# Nanobody mutations against a DUF2442 domain-containing protein

The target was a DUF2442 domain-containing protein from Gammaproteobacteria.

Target sequence: MKLQAFEHKKQYVFVLEFEDHSRVEADLSSLLADYVEPSAIKTAQIDPDWGCLMFKDGMVDIEPKTLYKFAMKNQ

Starting nanobody (VHH): QVQLQESGGGLVQAGGSLRLSCAASGSTDPLKSMGWYRQAPGKLRELVAAITFDGRTDYADSVKGRFTISRDNAKNTVYLQMNSLKAEDTAVYYCNAVFLIGLVHLYYWGQGTQVTVSS

Folding the sequences together gives this model.
């Protein structure tokens, strides 16, 4: 389940769009805050091959299936 | 904080050998894998070899049969034995460590060690 697109709203809140066209708004703070400081949130990007959400030039990433499950539980 | 210390780089003649070492310190969390990447001037950083905590290895095609990655679990140290070195192996070699903490992968990088192979 690859991540296709995202929109950063505020703080750690993202709208995430997956390859099945599902779109979910989720607070990712409990997932990310210990590893991605607020100033680094802007470094969010998608690995085009793996479809994972990554930060800090690839120093932190989340597997797409893990992100999907987390986002569905925290919407 | 995790710190990676590389050693073993240097100047070597083609056909020669070097052994790189990388020690990880400062973490009690489960180490998922360690490995080596390299970057030559004007090129992208590429994977050379990686080893998982349970001992599975992966090698770039260009180094298979010449390089061997191994680890010492007690020391959190990974080694790269480089044999039959060629000029195209000249690069800065970076140690990499991957942790899975909670649901997030964390990647740590060493400072790099220069390997220069003269013809």

The target's site comprised a strand (M59 to I62), nearby loop residues (Y35, G58, E63) and helical residues (L31, T66). The nanobody engaged it through CDR3, with H105 and Y107 hydrogen-bonding to the strand while I101, L103, V104 and L106 packed alongside. Numbering is sequential along each chain, not by an antibody scheme.

All structures and binding changes were computed, with nothing measured in the lab. Each mutant was compared with the working design, the best up to that point, and its mutations were kept only where stated.

## 1. L106P

The calculation strongly disfavored L106P in CDR3. Leucine had packed against target Y35 and V60, whereas the mutant could not be placed reliably. Proline probably cost that hydrophobic packing and strained the backbone between the strand-pairing residues.

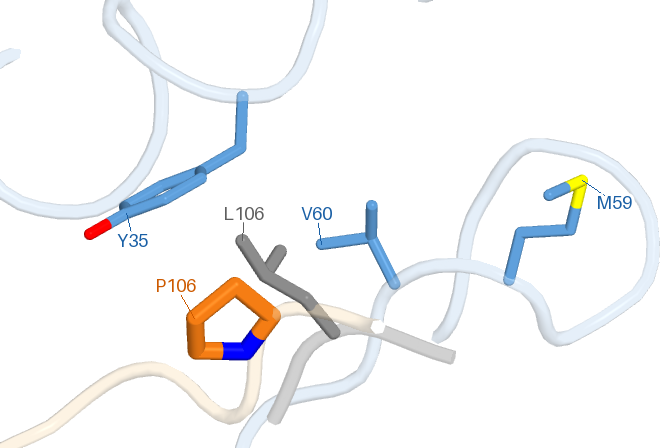
L106P beside target Y35, M59 and V60, with the old side chain gray, the new one orange and target residues blue. Throughout, dashed lines are the polar contacts of just the one model drawn; some don't hold up in repeat predictions, and the text doesn't count them.

## 2. L106T

L106T was disfavored. Threonine only grazed target Y35, M59 and V60, suggesting that it was too short and polar to fill leucine's place.

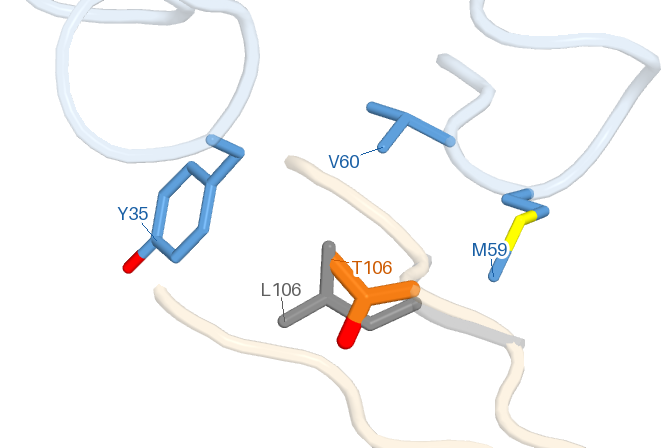
L106T beside target Y35, M59 and V60.

## 3. I101V, L103Y, L106T

Together, I101V, L103Y and L106T were strongly disfavored. The original side chains had covered target L31, Y35, V60 and T66, but no dependable binding mode emerged for the mutant. L106T had done less harm alone, so the other mutations probably added to the loss.

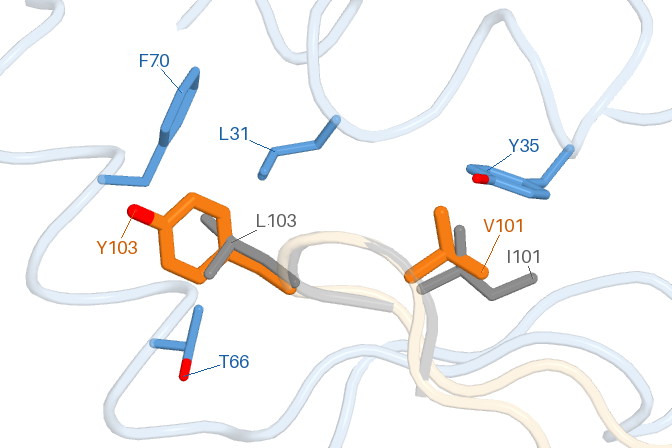
L103Y and I101V near target L31, Y35, T66 and F70.

## 4. L106F

L106F was heavily disfavored by the calculation, which left the complex uncertain. Phenylalanine preserved hydrophobicity, so the space against target Y35 and V60 apparently also required leucine's size and shape.

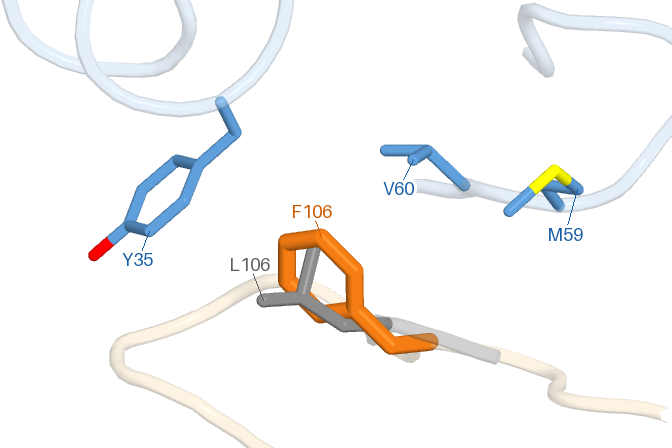
L106F beside target Y35, M59 and V60.

## 5. I101P

The calculation favored I101P, which entered the working design. Proline packed on target Y35 as isoleucine had, and binder V104 gained contact with target I62. The ring may have steadied the CDR3 turn while preserving a nonpolar contact.

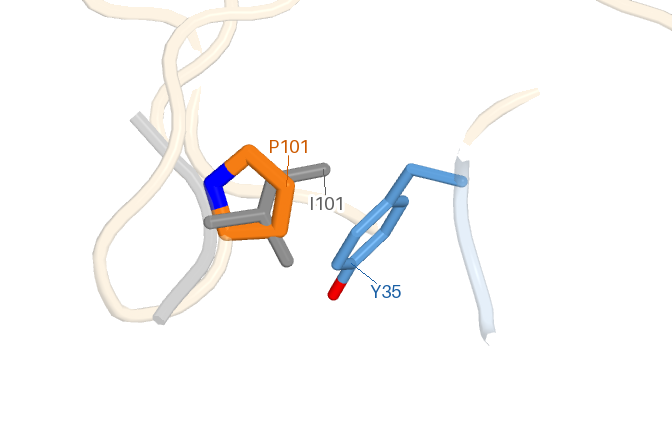
I101P beside target Y35.

## 6. D54G

D54G in CDR2 made essentially no difference. Neither aspartate nor glycine touched the target consistently.

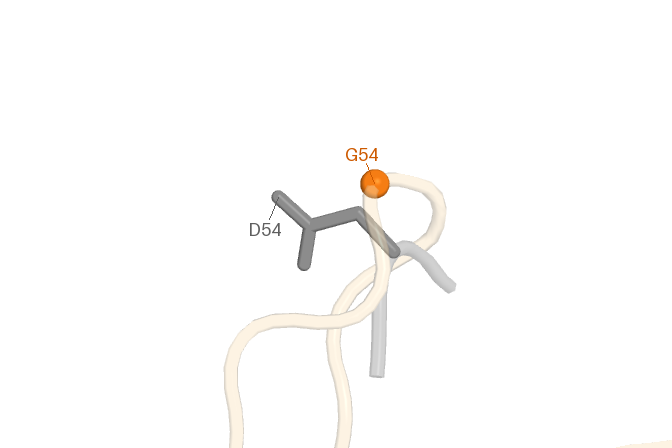
D54G, with no target residue close enough to draw.

## 7. P101Y

P101Y was disfavored. Tyrosine still packed on target Y35, but binder V104 lost target I62. An aromatic ring apparently could not substitute for proline's compact shape or backbone constraint.

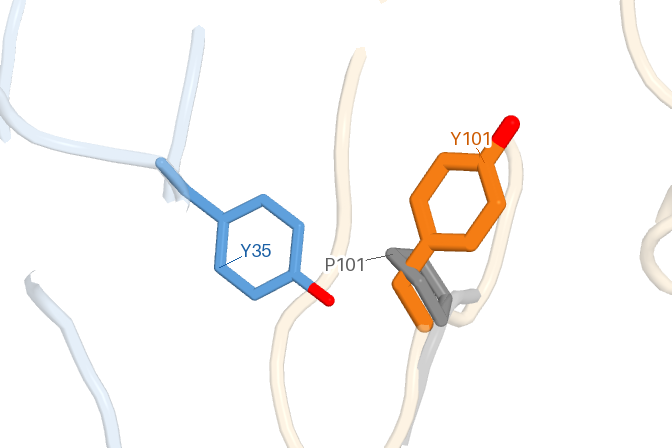
P101Y beside target Y35.

## 8. P101S, L103N, V104I, L106V

The calculation strongly disfavored P101S, L103N, V104I and L106V in combination. These positions had formed the hydrophobic face against target L31, Y35, V60, I62 and T66, and the mutant found no convincing fit. Added polarity and a shorter residue 106 were both plausible causes.

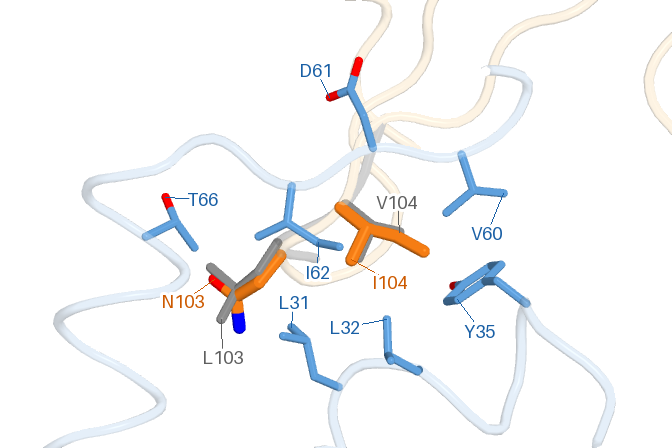
V104I and L103N near target L31, L32, Y35, V60, D61, I62 and T66.

## 9. P30H, V98I, L103G

P30H, V98I and L103G were favored and carried forward together. Binder positions 30 (CDR1) and 98 (CDR3) had no steady contact before or after. Residue 103 traded packing on target L31 and T66 for a backbone hydrogen bond with target E63. Binder L100 gained packing on target E63 and binder H105 on target D61, while binder V104 lost target I62. Glycine may have let the backbone approach more closely, though its effect was not isolated.

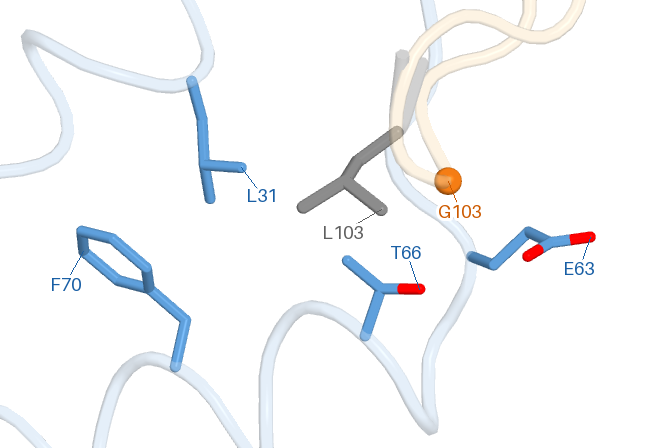
L103G near target L31, E63, T66 and F70.

## 10. G103M, V104T, L106F

The mutant carrying G103M, V104T and L106F was strongly disfavored. The old residues had bonded to target E63 and packed on target L31, Y35 and V60, whereas the new ones gave no trustworthy placement. L106F had caused a similar loss alone and may have sufficed here.

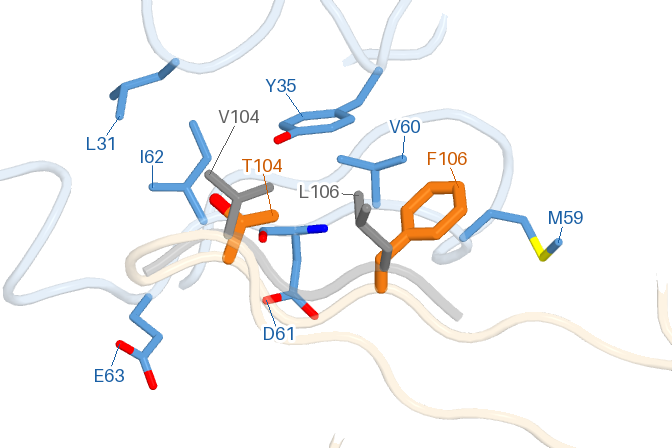
L106F and V104T, overlaid on the earlier design's pose, near target L31, Y35 and M59 to E63.

## 11. G103I, H105N, Y107F

G103I, H105N and Y107F were sharply disfavored as a set. Isoleucine packed on target L31 and T66 in place of glycine's backbone bond to target E63. Asparagine kept the bonds to target D61, but binder positions 100 and 105 both lost target E63. Phenylalanine still paired with target M59 but lacked the hydroxyl that had bonded to target D61. Extra hydrophobic packing seemingly could not offset these losses.

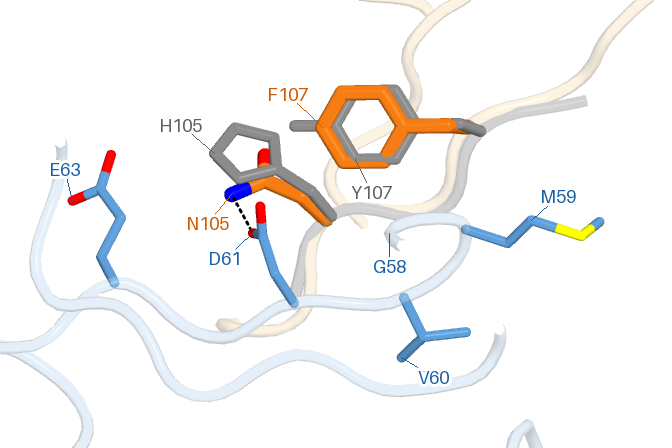
Y107F and H105N near target G58, M59, V60, D61 and E63.

## 12. L100I, P101S, H105K, Y107L

The calculation strongly disfavored L100I, P101S, H105K and Y107L, and the binder shifted. Its backbone pairing slid along the target: residue 105 moved from D61 to E63, and residue 107 from M59 to D61. Binder I100 and G103 lost target E63, binder S101 only brushed target Y35, and binder L106 left target V60. New contacts from binder V2, S27 and F99 apparently did not compensate.

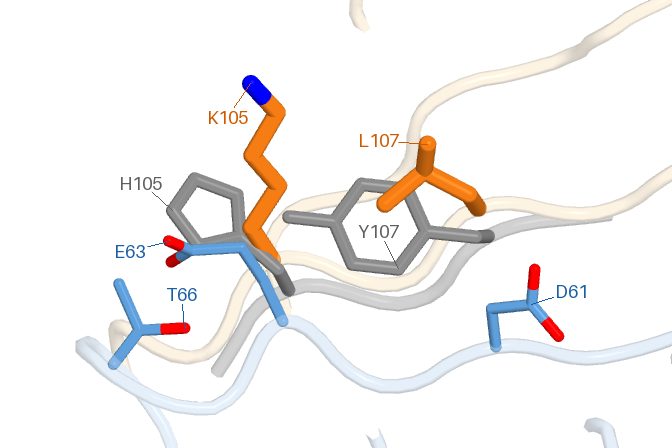
H105K and Y107L near target D61, E63 and T66, with the old binder overlaid on the new pose.

## 13. H30N, F53V, P101I, H105R

H30N, F53V, P101I and H105R left the prediction about level. Binder positions 30 and 53 (CDR2) still lacked steady contacts, and isoleucine packed on target Y35 as proline had. Arginine kept the backbone bond to target D61 and formed a salt bridge with it, which may have offset giving up proline.

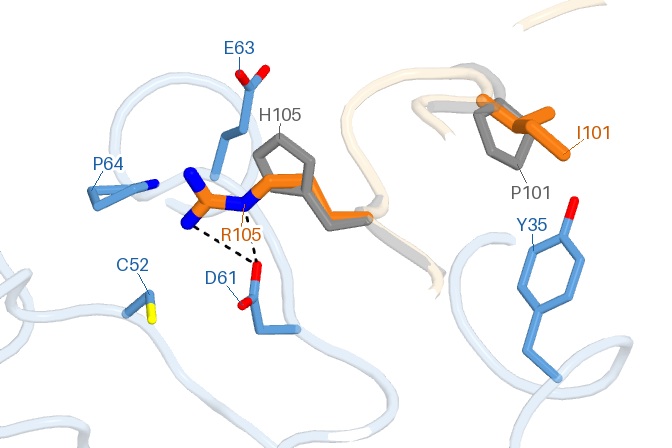
H105R and P101I near target Y35, C52, D61, E63 and P64.

## 14. F99L

The calculation was indifferent to F99L. Although in CDR3, this position made no lasting target contact with either side chain.

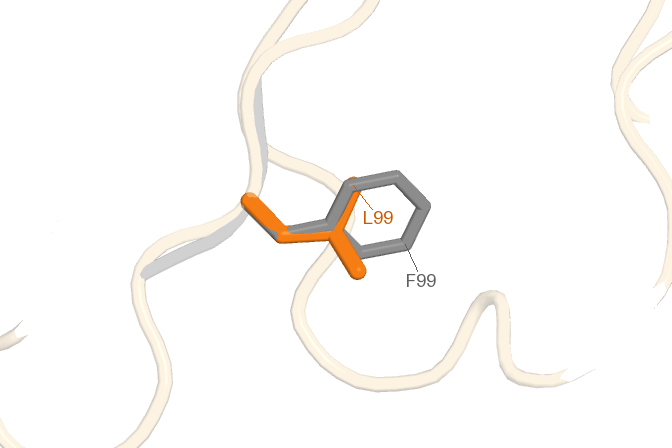
F99L, with no target residue close enough to draw.

## 15. T28L, F53V, F99L, L100F

T28L, F53V, F99L and L100F were favored and joined the working design. Of these, only residue 100 touched the target steadily, packing on E63 before and after, while binder H105 lost that contact. Phenylalanine may have covered the glutamate's aliphatic stem better, but the contacts did not establish the cause.

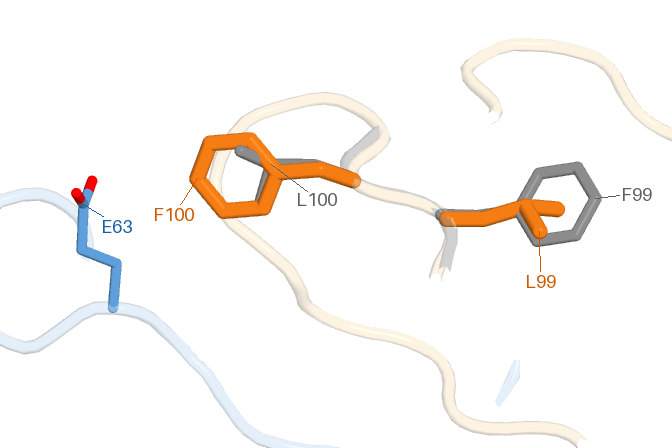
L100F and F99L, with target E63.

## 16. P101M, G102Y, H105Y

The combination of P101M, G102Y and H105Y was strongly disfavored. Methionine kept packing on target Y35, and Y102, like glycine, hardly touched the target. Y105 retained only its backbone bond to target D61, and binder Y107 also lost its hydrogen bond to that aspartate, a plausible source of the decline. Binder V104 regained target I62, so that contact alone did not signal improvement.

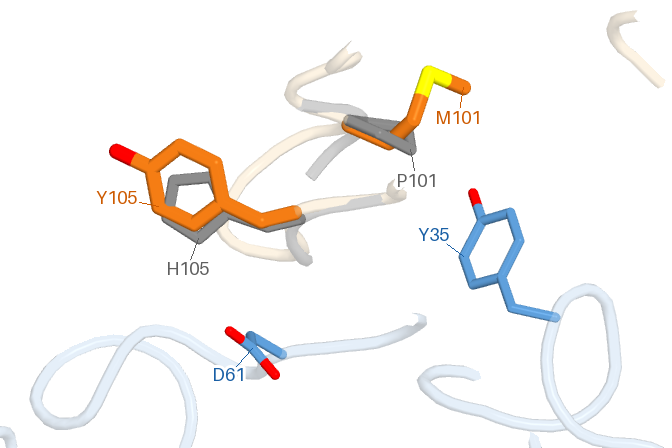
H105Y and P101M near target Y35 and D61.

## 17. F100M, G102P, G103R, Y107F

F100M, G102P, G103R and Y107F were heavily disfavored by the calculation. Methionine lost target E63, and proline made no steady contact. Arginine packed on target L31 and T66 without glycine's backbone bond to target E63. F107 kept target M59 but lost target D61. The pattern resembled mutant 11, again suggesting that those hydrogen bonds mattered.

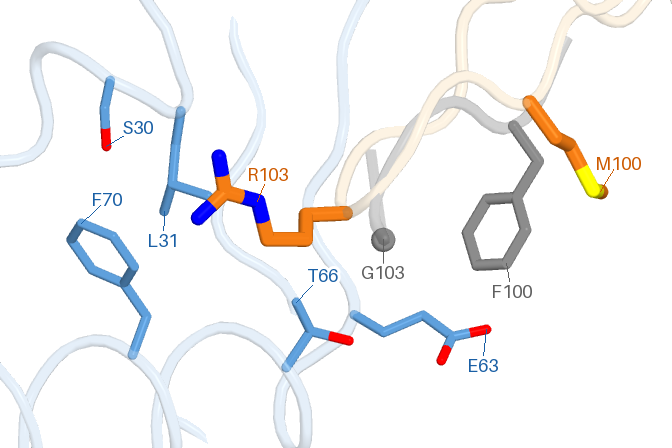
G103R and F100M near target S30, L31, E63, T66 and F70.

## 18. P101F, G102N, V104T, L106A

The calculation strongly disfavored P101F, G102N, V104T and L106A. Phenylalanine only skimmed target Y35, and residue 102 stayed marginal. Threonine kept target Y35 and added a hydrogen bond to the backbone of target L31, but alanine no longer reached target V60. Thinner hydrophobic packing probably outweighed the new bond.

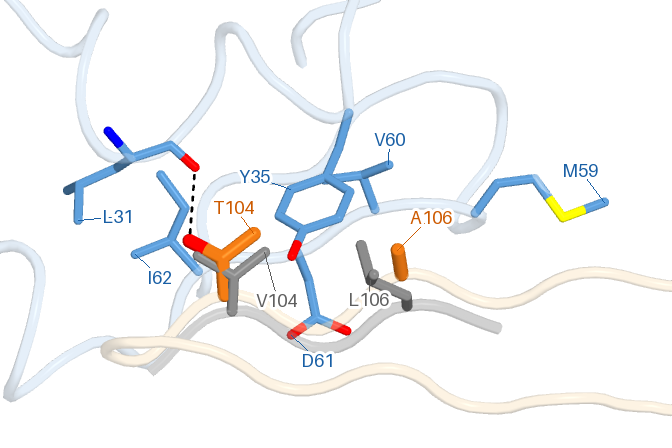
V104T and L106A near target L31, Y35 and M59 to I62.

## The final design and what the target wanted

Mutant 15 was the overall best, carrying T28L, P30H, F53V, V98I, F99L, L100F, I101P and L103G. It was strongly favored over the start, with a confidently predicted interface.

Final nanobody: QVQLQESGGGLVQAGGSLRLSCAASGSLDHLKSMGWYRQAPGKLRELVAAITVDGRTDYADSVKGRFTISRDNAKNTVYLQMNSLKAEDTAVYYCNAILFPGGVHLYYWGQGTQVTVSS

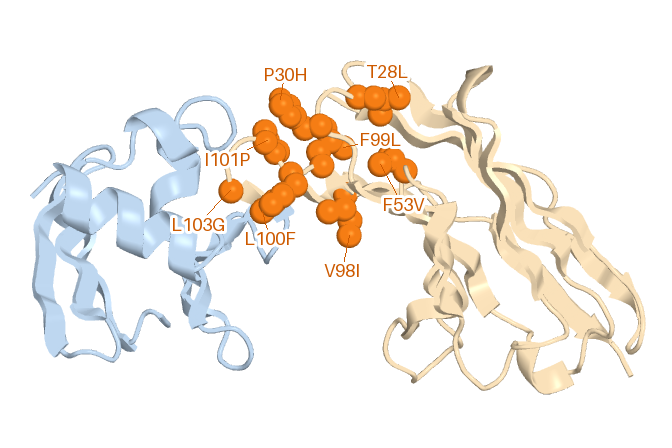
The final complex, with the target pale blue, the binder pale orange and side chains differing from the start as orange spheres.

The predictions favored a CDR3 whose backbone paired with target M59, D61 and E63 through binder positions 107, 105 and 103. Target D61 also appeared to want side-chain hydrogen-bond donors: tyrosine at 107 and histidine at 105, with arginine a possible alternative at the latter. Glycine at 103 accompanied the backbone bond to target E63, although its benefit was seen only alongside other mutations.

Around this pairing, the predictions favored nonpolar packing by binder L106 on target Y35 and V60, P101 and V104 on target Y35, and F100 on target E63. Framework W109 also rested on target M59. Leucine at 106 was the clearest requirement, since every replacement was disfavored, whether smaller, larger or more polar. The calculations also argued against aromatics at 101 and, from combined mutants only, against restoring a side chain at 103, putting threonine at 104 or removing the hydroxyl at 107.